# Nanobody mutations at the interface with a YCII-related domain

The target is a bacterial YCII-related domain-containing protein.

Target sequence: MYYLLFYDYVEDILERRTPYRAEHLALAQAAHERGELLMVGALAEPVDGAVFIFKTESPEPIEAFVHNDPYVRHGLVTAWRIRPWTVVIGG

Starting nanobody (both chains are numbered sequentially): EVQLVESGGGLVQAGGSLRLSCVASGITLGDGENAWYRQPPGNERDWVATIERNRRIYADSVKGRFTVSRDNAKNTLYLQMNSLEPEDTATYYCWDARKTIWGQGTLVTVSS

Here is the predicted structure of the unmutated complex.
Amino acid sequence: MYYLLFYDYVEDILERRTPYRAEHLALAQAAHERGELLMVGALAEPVDGAVFIFKTESPEPIEAFVHNDPYVRHGLVTAWRIRPWTVVIGG
Amino acid sequence: EVQLVESGGGLVQAGGSLRLSCVASGITLGDGENAWYRQPPGNERDWVATIERNRRIYADSVKGRFTVSRDNAKNTLYLQMNSLEPEDTATYYCWDARKTIWGQGTLVTVSS
């Protein structure tokens, strides 16, 4: 099943994420290597959120990712949500 | 193979200065996101400084004393460390965001 994970970021995300950047990217890279995370990117102009594309059997691995993310633990993510996603083209 | 190799660590007295170098091979540093981290003995790895394009950002503990820079002609990242304190004693690592890769580290010991 495809899922979208959405993050909304604090205003100063580019500065405030800097101490946690390597740990965050390592977590995302590990999920990518397991075949769970297909793609992630920050929204641009402005950088106020991110979109993650997951392919997992359930939302539980995605919830675990969010719980372990230093961006979430340190309050850089003001809101997050997981939505099942029906892929029409590109899946 | 992508590789980051640090050098320039050593023993220095408090108040002294050192310049660390990180030479990249297999990747061009360019305008990318690169950082220095440090791991004090028996502690977790802590962020020190980041450079991305022309933006330089520092941990509060090193602001005004450390300067990160990059020489693209030499494909090398630098950390100039001034006014060193014993609390700066650590193994220093360089890091590249695009490849999510670390160097091997260089030990800095600051004696009282």

Nothing here is measured: all structures and effects on binding are computed predictions.

## Position 100 in CDR3

Step 1 changes binder Thr100, which rests against target Leu25, to Trp. Placed in the starting design, the mutation shifts predicted binding unfavorably. Trp keeps the Leu25 contact and also reaches target Gln29, so the contacts do not explain the loss. The large, rigid ring may fit this spot poorly.

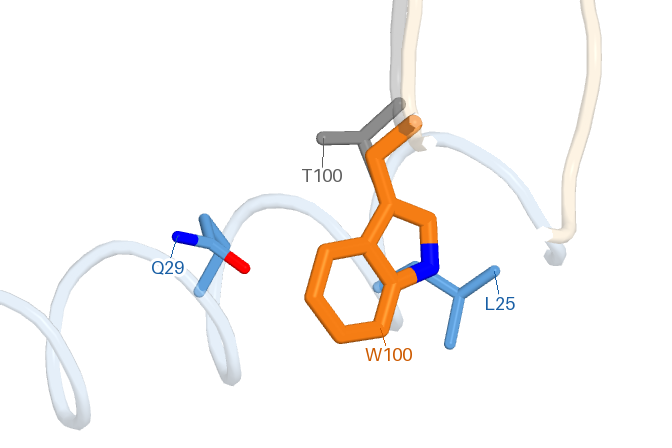
Thr100 to Trp beside target Leu25 and Gln29, with the old side chain gray, the new one orange and target residues blue. The close-ups each come from a single predicted structure, whose polar contacts are dashed; the text follows the consensus of the predictions, so the two can differ.

Step 2 changes the same Thr100, next to target Leu25, to Glu. With this mutation, the starting design is expected to remain the better binder. Glu still touches Leu25 but finds no charged partner, and a carboxylate probably sits poorly against a hydrophobic side chain. Thr100 stays.

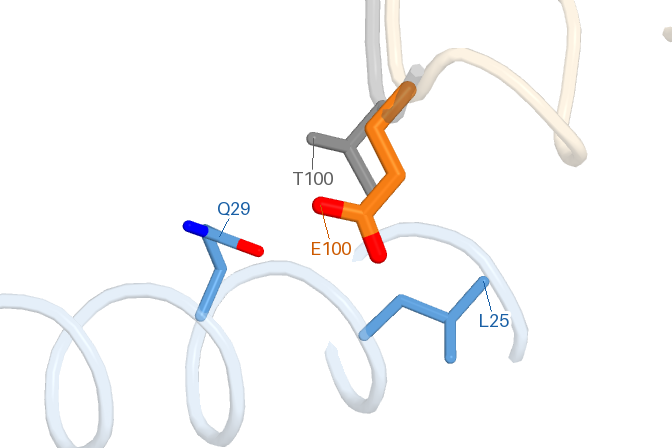
Thr100 to Glu, with target Leu25 and Gln29.

## Position 57 in CDR2

Step 3 changes binder Ile57, which lies against target Glu15, to Phe. When this is modeled, the complex is stabilized. Phe covers both Glu15 and Thr18 of the target, and binder Glu33 and Glu52 each gain a salt bridge to target Arg17. The flat ring probably fits the helix surface better and may settle the binder where those charges can pair. Phe57 is carried forward in the best design so far.

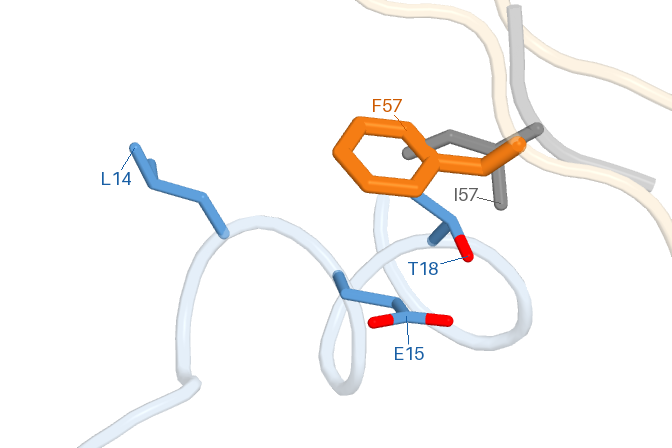
Ile57 to Phe, with target Leu14, Glu15 and Thr18.

## Position 33 in CDR1 and other loop positions

Step 4 combines Glu33 to Trp with Trp95 to Val. Binder Glu33 forms salt bridges with target Arg17 and Arg21 and also lies against Arg21, while Trp95 in CDR3 covers target Arg21, Ala22 and Leu25. With this pair, the binder is predicted to bind far worse. It has no reliable placement on the target, so new contacts cannot be read. Losing the charge and losing the broad ring are both plausible causes, and their effects cannot be separated.

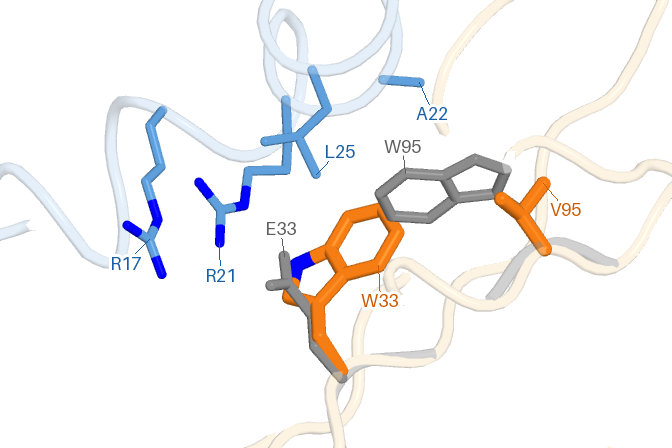
Glu33 to Trp and Trp95 to Val, laid onto the earlier design's pose, with target Arg17, Arg21, Ala22 and Leu25.

Step 5 changes only Glu33, the partner of target Arg17 and Arg21, to Tyr. The complex is then expected to form far less readily than with the best design so far. Tyr touches target Thr18 and Arg21 but cannot make either salt bridge. Aromatic packing appears to be a poor substitute for a negative charge next to two arginines.

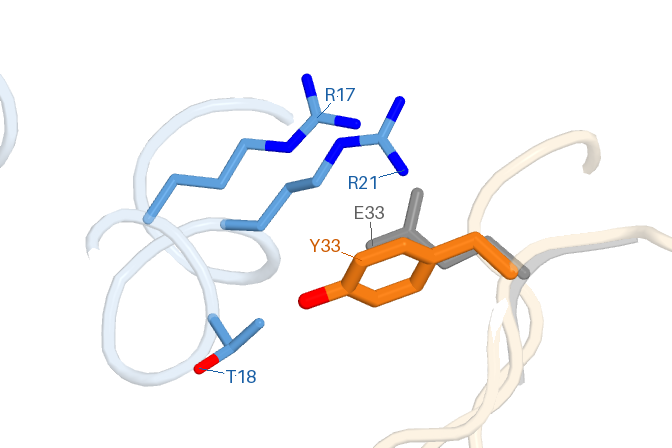
Glu33 to Tyr, with target Arg17, Thr18 and Arg21.

Step 6 changes Arg53 to Gly, at a CDR2 position with no persistent contact to the target. One would expect this variant to bind about as tightly as the best design so far. Gly makes no lasting contact either, which suggests that this side chain contributes little. The mutation is not kept.

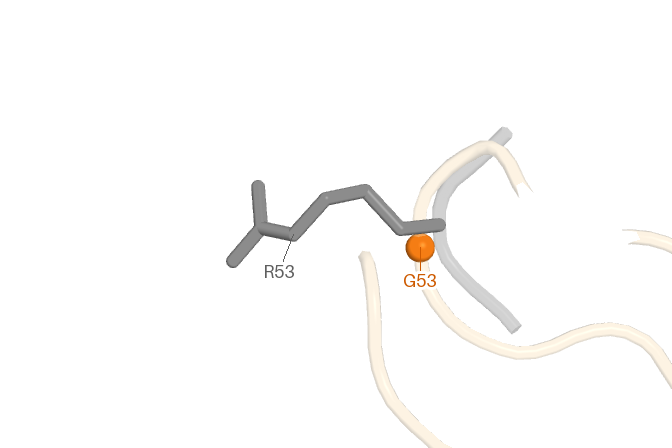
Arg53 to Gly, with no target residue close enough to be drawn.

Step 7 pairs Glu33 to Asp with Phe57 to Val, altering the partner of target Arg17 and Arg21 and the ring over target Glu15 and Thr18. Together they shift predicted binding very unfavorably. The variant's position on the target is uncertain. Asp keeps the charge but is one carbon shorter and may not reach both arginines, while Val offers much less surface than Phe. Either could account for the loss.

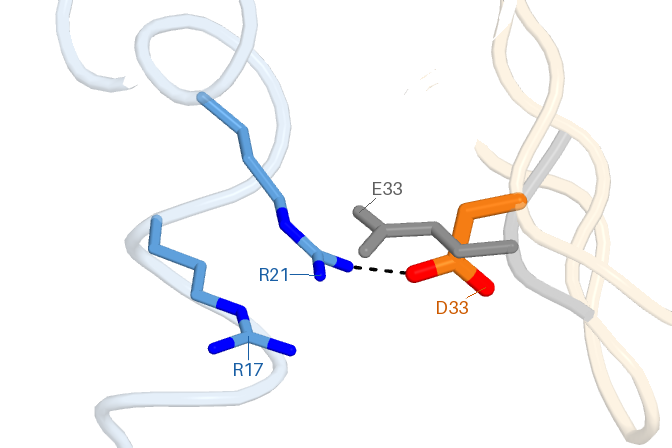
Glu33 to Asp, one of the two mutations, with target Arg17 and Arg21.

Step 8 combines Glu33 to Ser with Phe57 to Tyr, again changing the residues that meet the target's two arginines and its Glu15 and Thr18. The best design so far is predicted to remain the better binder. Ser hydrogen-bonds to target Arg21, Tyr keeps both of the ring's contacts, and binder Glu52 gains a salt bridge to Arg21. These polar contacts may not repay the two lost Glu33 bridges, although this step alone cannot assign the cause.

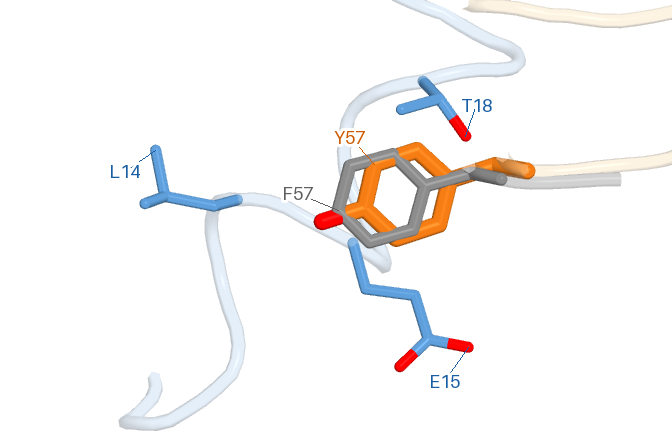
Phe57 to Tyr, one of the two mutations, with target Leu14, Glu15 and Thr18.

Step 9 joins Glu33 to Tyr with Ala97 to Tyr. Glu33 bridges target Arg17 and Arg21, whereas Ala97 in CDR3 only grazes target Leu25. In the model, the complex is strongly destabilized. No dependable binding arrangement emerges. Tyr33 causes a large loss by itself in step 5, so little can be concluded about Tyr97.

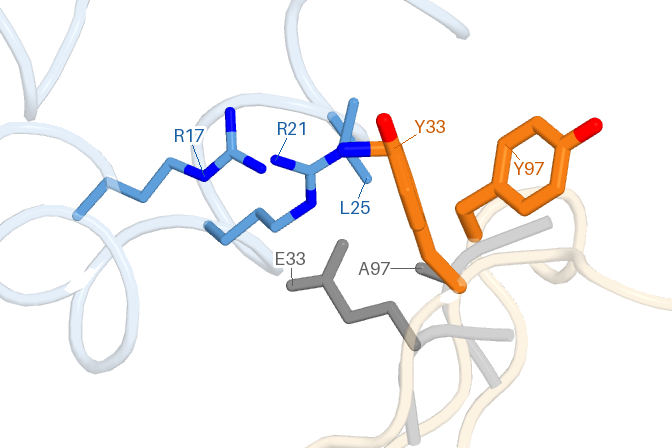
Glu33 to Tyr and Ala97 to Tyr, with target Arg17, Arg21 and Leu25.

## Charged side chains facing the target's helices

Step 10 changes binder Phe57, lying over target Glu15 and Thr18, to Lys. The binder ends up with worse predicted binding. Lys still touches both residues, and adds a salt bridge to Glu15 and hydrogen bonds to Thr18 and the backbone of target Leu14. However, binder Glu33 and Glu52 both lose their bridges to target Arg17. The local gains apparently do not make up for those bridges and the ring's packing, so Phe57 stays.

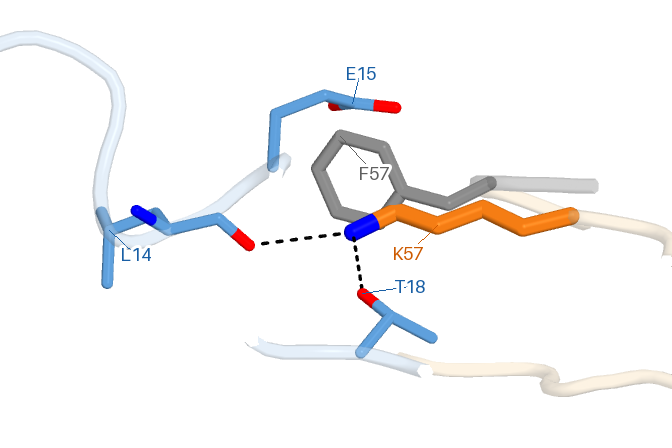
Phe57 to Lys, with target Leu14, Glu15 and Thr18.

Step 11 combines Glu33 to Lys with Trp95 to Tyr. The original residues pair with target Arg17 and Arg21 and cover target Arg21, Ala22 and Leu25, respectively. After these mutations, the complex is expected to form far less readily. The binder cannot be placed with confidence. Lys would put a positive charge beside two arginines and Tyr is smaller than Trp, but their separate costs are unknown.

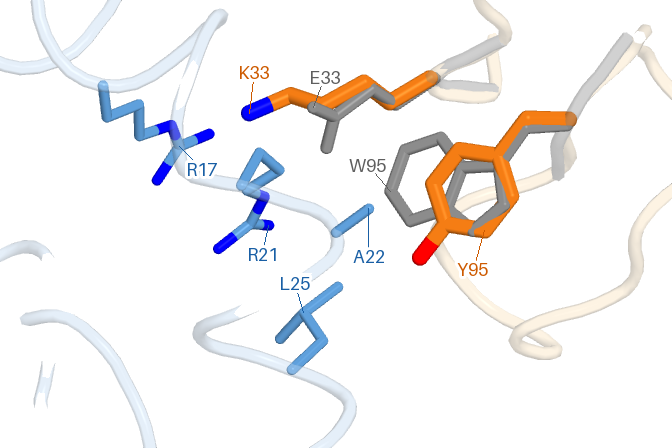
Trp95 to Tyr and Glu33 to Lys, laid onto the earlier design's pose, with target Arg17, Arg21, Ala22 and Leu25.

## CDR2 beside target Leu14, Glu15 and Thr18

Step 12 pairs Arg55 to Glu with Phe57 to Asn. Binder Arg55 just brushes target Leu14, and Phe57 covers target Glu15 and Thr18. One would expect this variant to bind much more weakly than the best design so far. Glu55 makes no consistent contact, Asn57 only skims Thr18, and binder Glu33 and Glu52 lose their bridges to target Arg17. Removal of the ring is a plausible cause, but the charge reversal at position 55 may contribute.

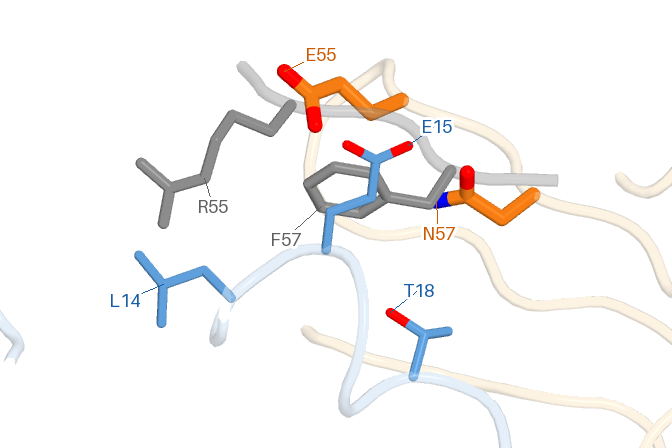
Phe57 to Asn and Arg55 to Glu, with target Leu14, Glu15 and Thr18.

Step 13 makes Phe57 to Tyr alone, at the ring over target Glu15 and Thr18. Placed in the best design so far, it leaves predicted binding about where it was. Tyr keeps both contacts and adds one with target Leu14. The ring seems to matter more than the hydroxyl, which points to Ser33 as the likely cause of the loss in step 8. Phe57 is retained.

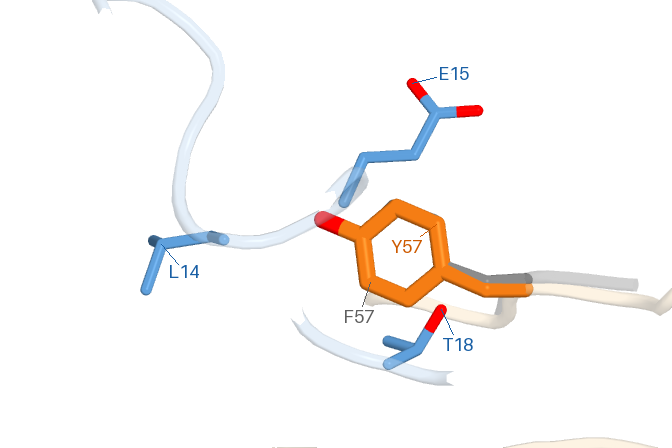
Phe57 to Tyr, with target Leu14, Glu15 and Thr18.

Step 14 changes binder Arg55, in marginal contact with target Leu14, to Leu. The variant is predicted to roughly match the best design so far. Leu has no regular contact with the target, so this position probably lies at the fringe of the interface. Arg55 stays.

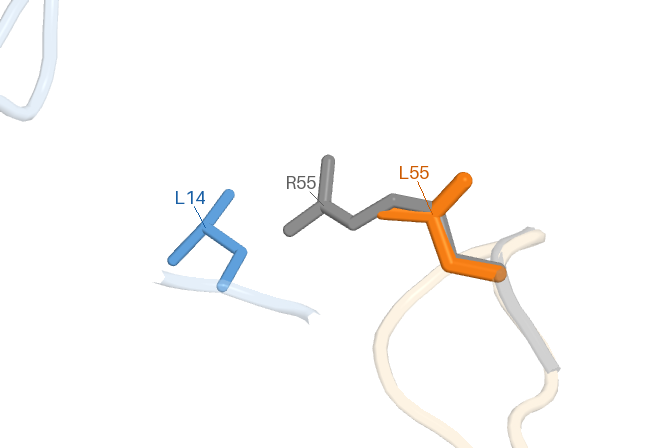
Arg55 to Leu, with target Leu14.

Step 15 combines Arg55 to Leu with Phe57 to Leu, replacing the residue near target Leu14 and the ring over target Glu15 and Thr18. When the pair is modeled, the complex is strongly destabilized. Leu55 grazes Leu14 and Leu57 touches the same residues as Phe, so the contacts do not explain the loss. Because Leu55 alone changes little, Leu57 is the likely cause, suggesting that this site rewards a flat ring more than hydrophobicity as such.

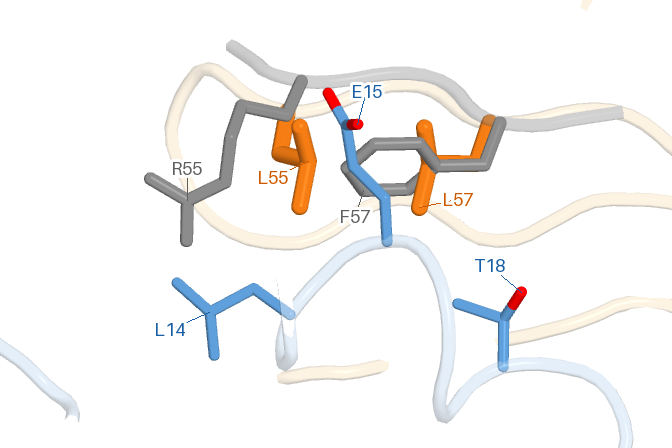
Phe57 to Leu and Arg55 to Leu, with target Leu14, Glu15 and Thr18.

## CDR2 and CDR3 beside target Arg17 and Leu25

Step 16 combines Glu52 to Leu with Thr100 to Ile. Binder Glu52 forms a salt bridge with target Arg17, and Thr100 rests against target Leu25. With this pair, the binder ends up with better predicted binding than the best design so far. Leu52 gives up the bridge and only brushes Arg17, while Ile100 touches both Leu25 and Gln29 of the target. Ile may supply a compact hydrophobic surface without the bulk of Trp or the charge of Glu, but neither mutation is tested alone, so neither can take the credit. Both are kept.

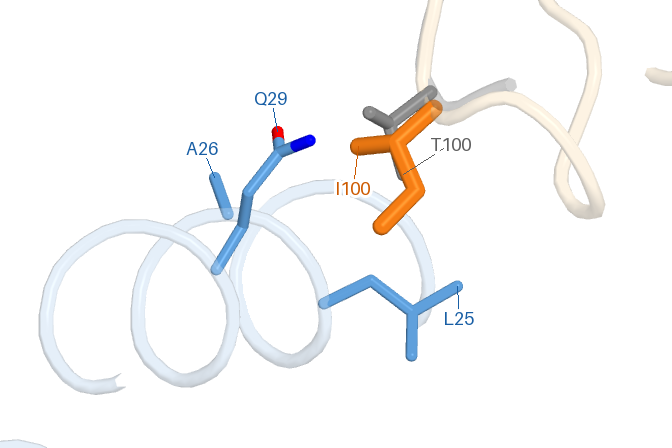
Thr100 to Ile, one of the two mutations, with target Leu25, Ala26 and Gln29.

## What the target wants from a binder

The best design overall carries Glu52 to Leu, Ile57 to Phe and Thr100 to Ile. It is predicted to bind far better than the starting design, and its interface is modeled with confidence.

Final sequence: EVQLVESGGGLVQAGGSLRLSCVASGITLGDGENAWYRQPPGNERDWVATILRNRRFYADSVKGRFTVSRDNAKNTLYLQMNSLEPEDTATYYCWDARKIIWGQGTLVTVSS

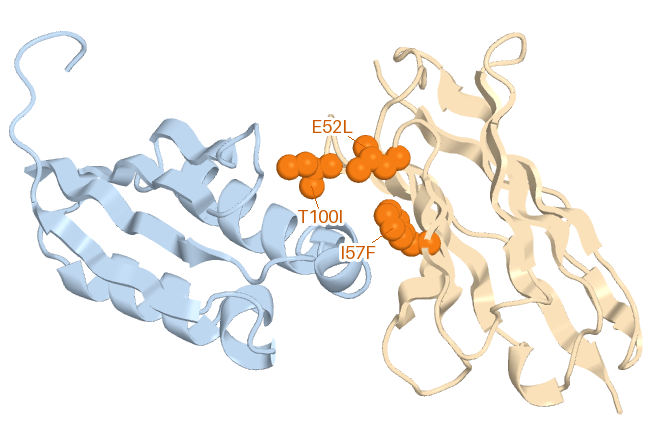
The whole final complex, with the target pale blue, the binder pale orange and the side chains that differ from the start as orange spheres.

The predictions favor Glu at binder position 33, where it pairs with target Arg17 and Arg21, and an aromatic ring, Phe or Tyr, at position 57 over target Glu15 and Thr18. At position 100 they favor Ile against target Leu25 and Gln29, though only as tested together with Leu52. The salt bridge from position 52 appears dispensable in that combination, and the single mutations at positions 53 and 55 make little difference.

Binder Trp95 covers target Arg21, Ala22 and Leu25 and seems worth keeping, although it is only ever replaced along with Glu33. Several unmutated binder residues complete the modeled interface. Tyr37 lies against target Ala22 and hydrogen-bonds to its backbone, Trp102 also touches Ala22, Trp47 covers target Thr18 and Pro19, and Thr50 meets Thr18.

The predictions argue against replacing Glu33, against non-aromatic side chains at position 57, and against Trp or Glu at position 100. As Lys57 and Trp100 show, added contacts do not by themselves improve predicted binding.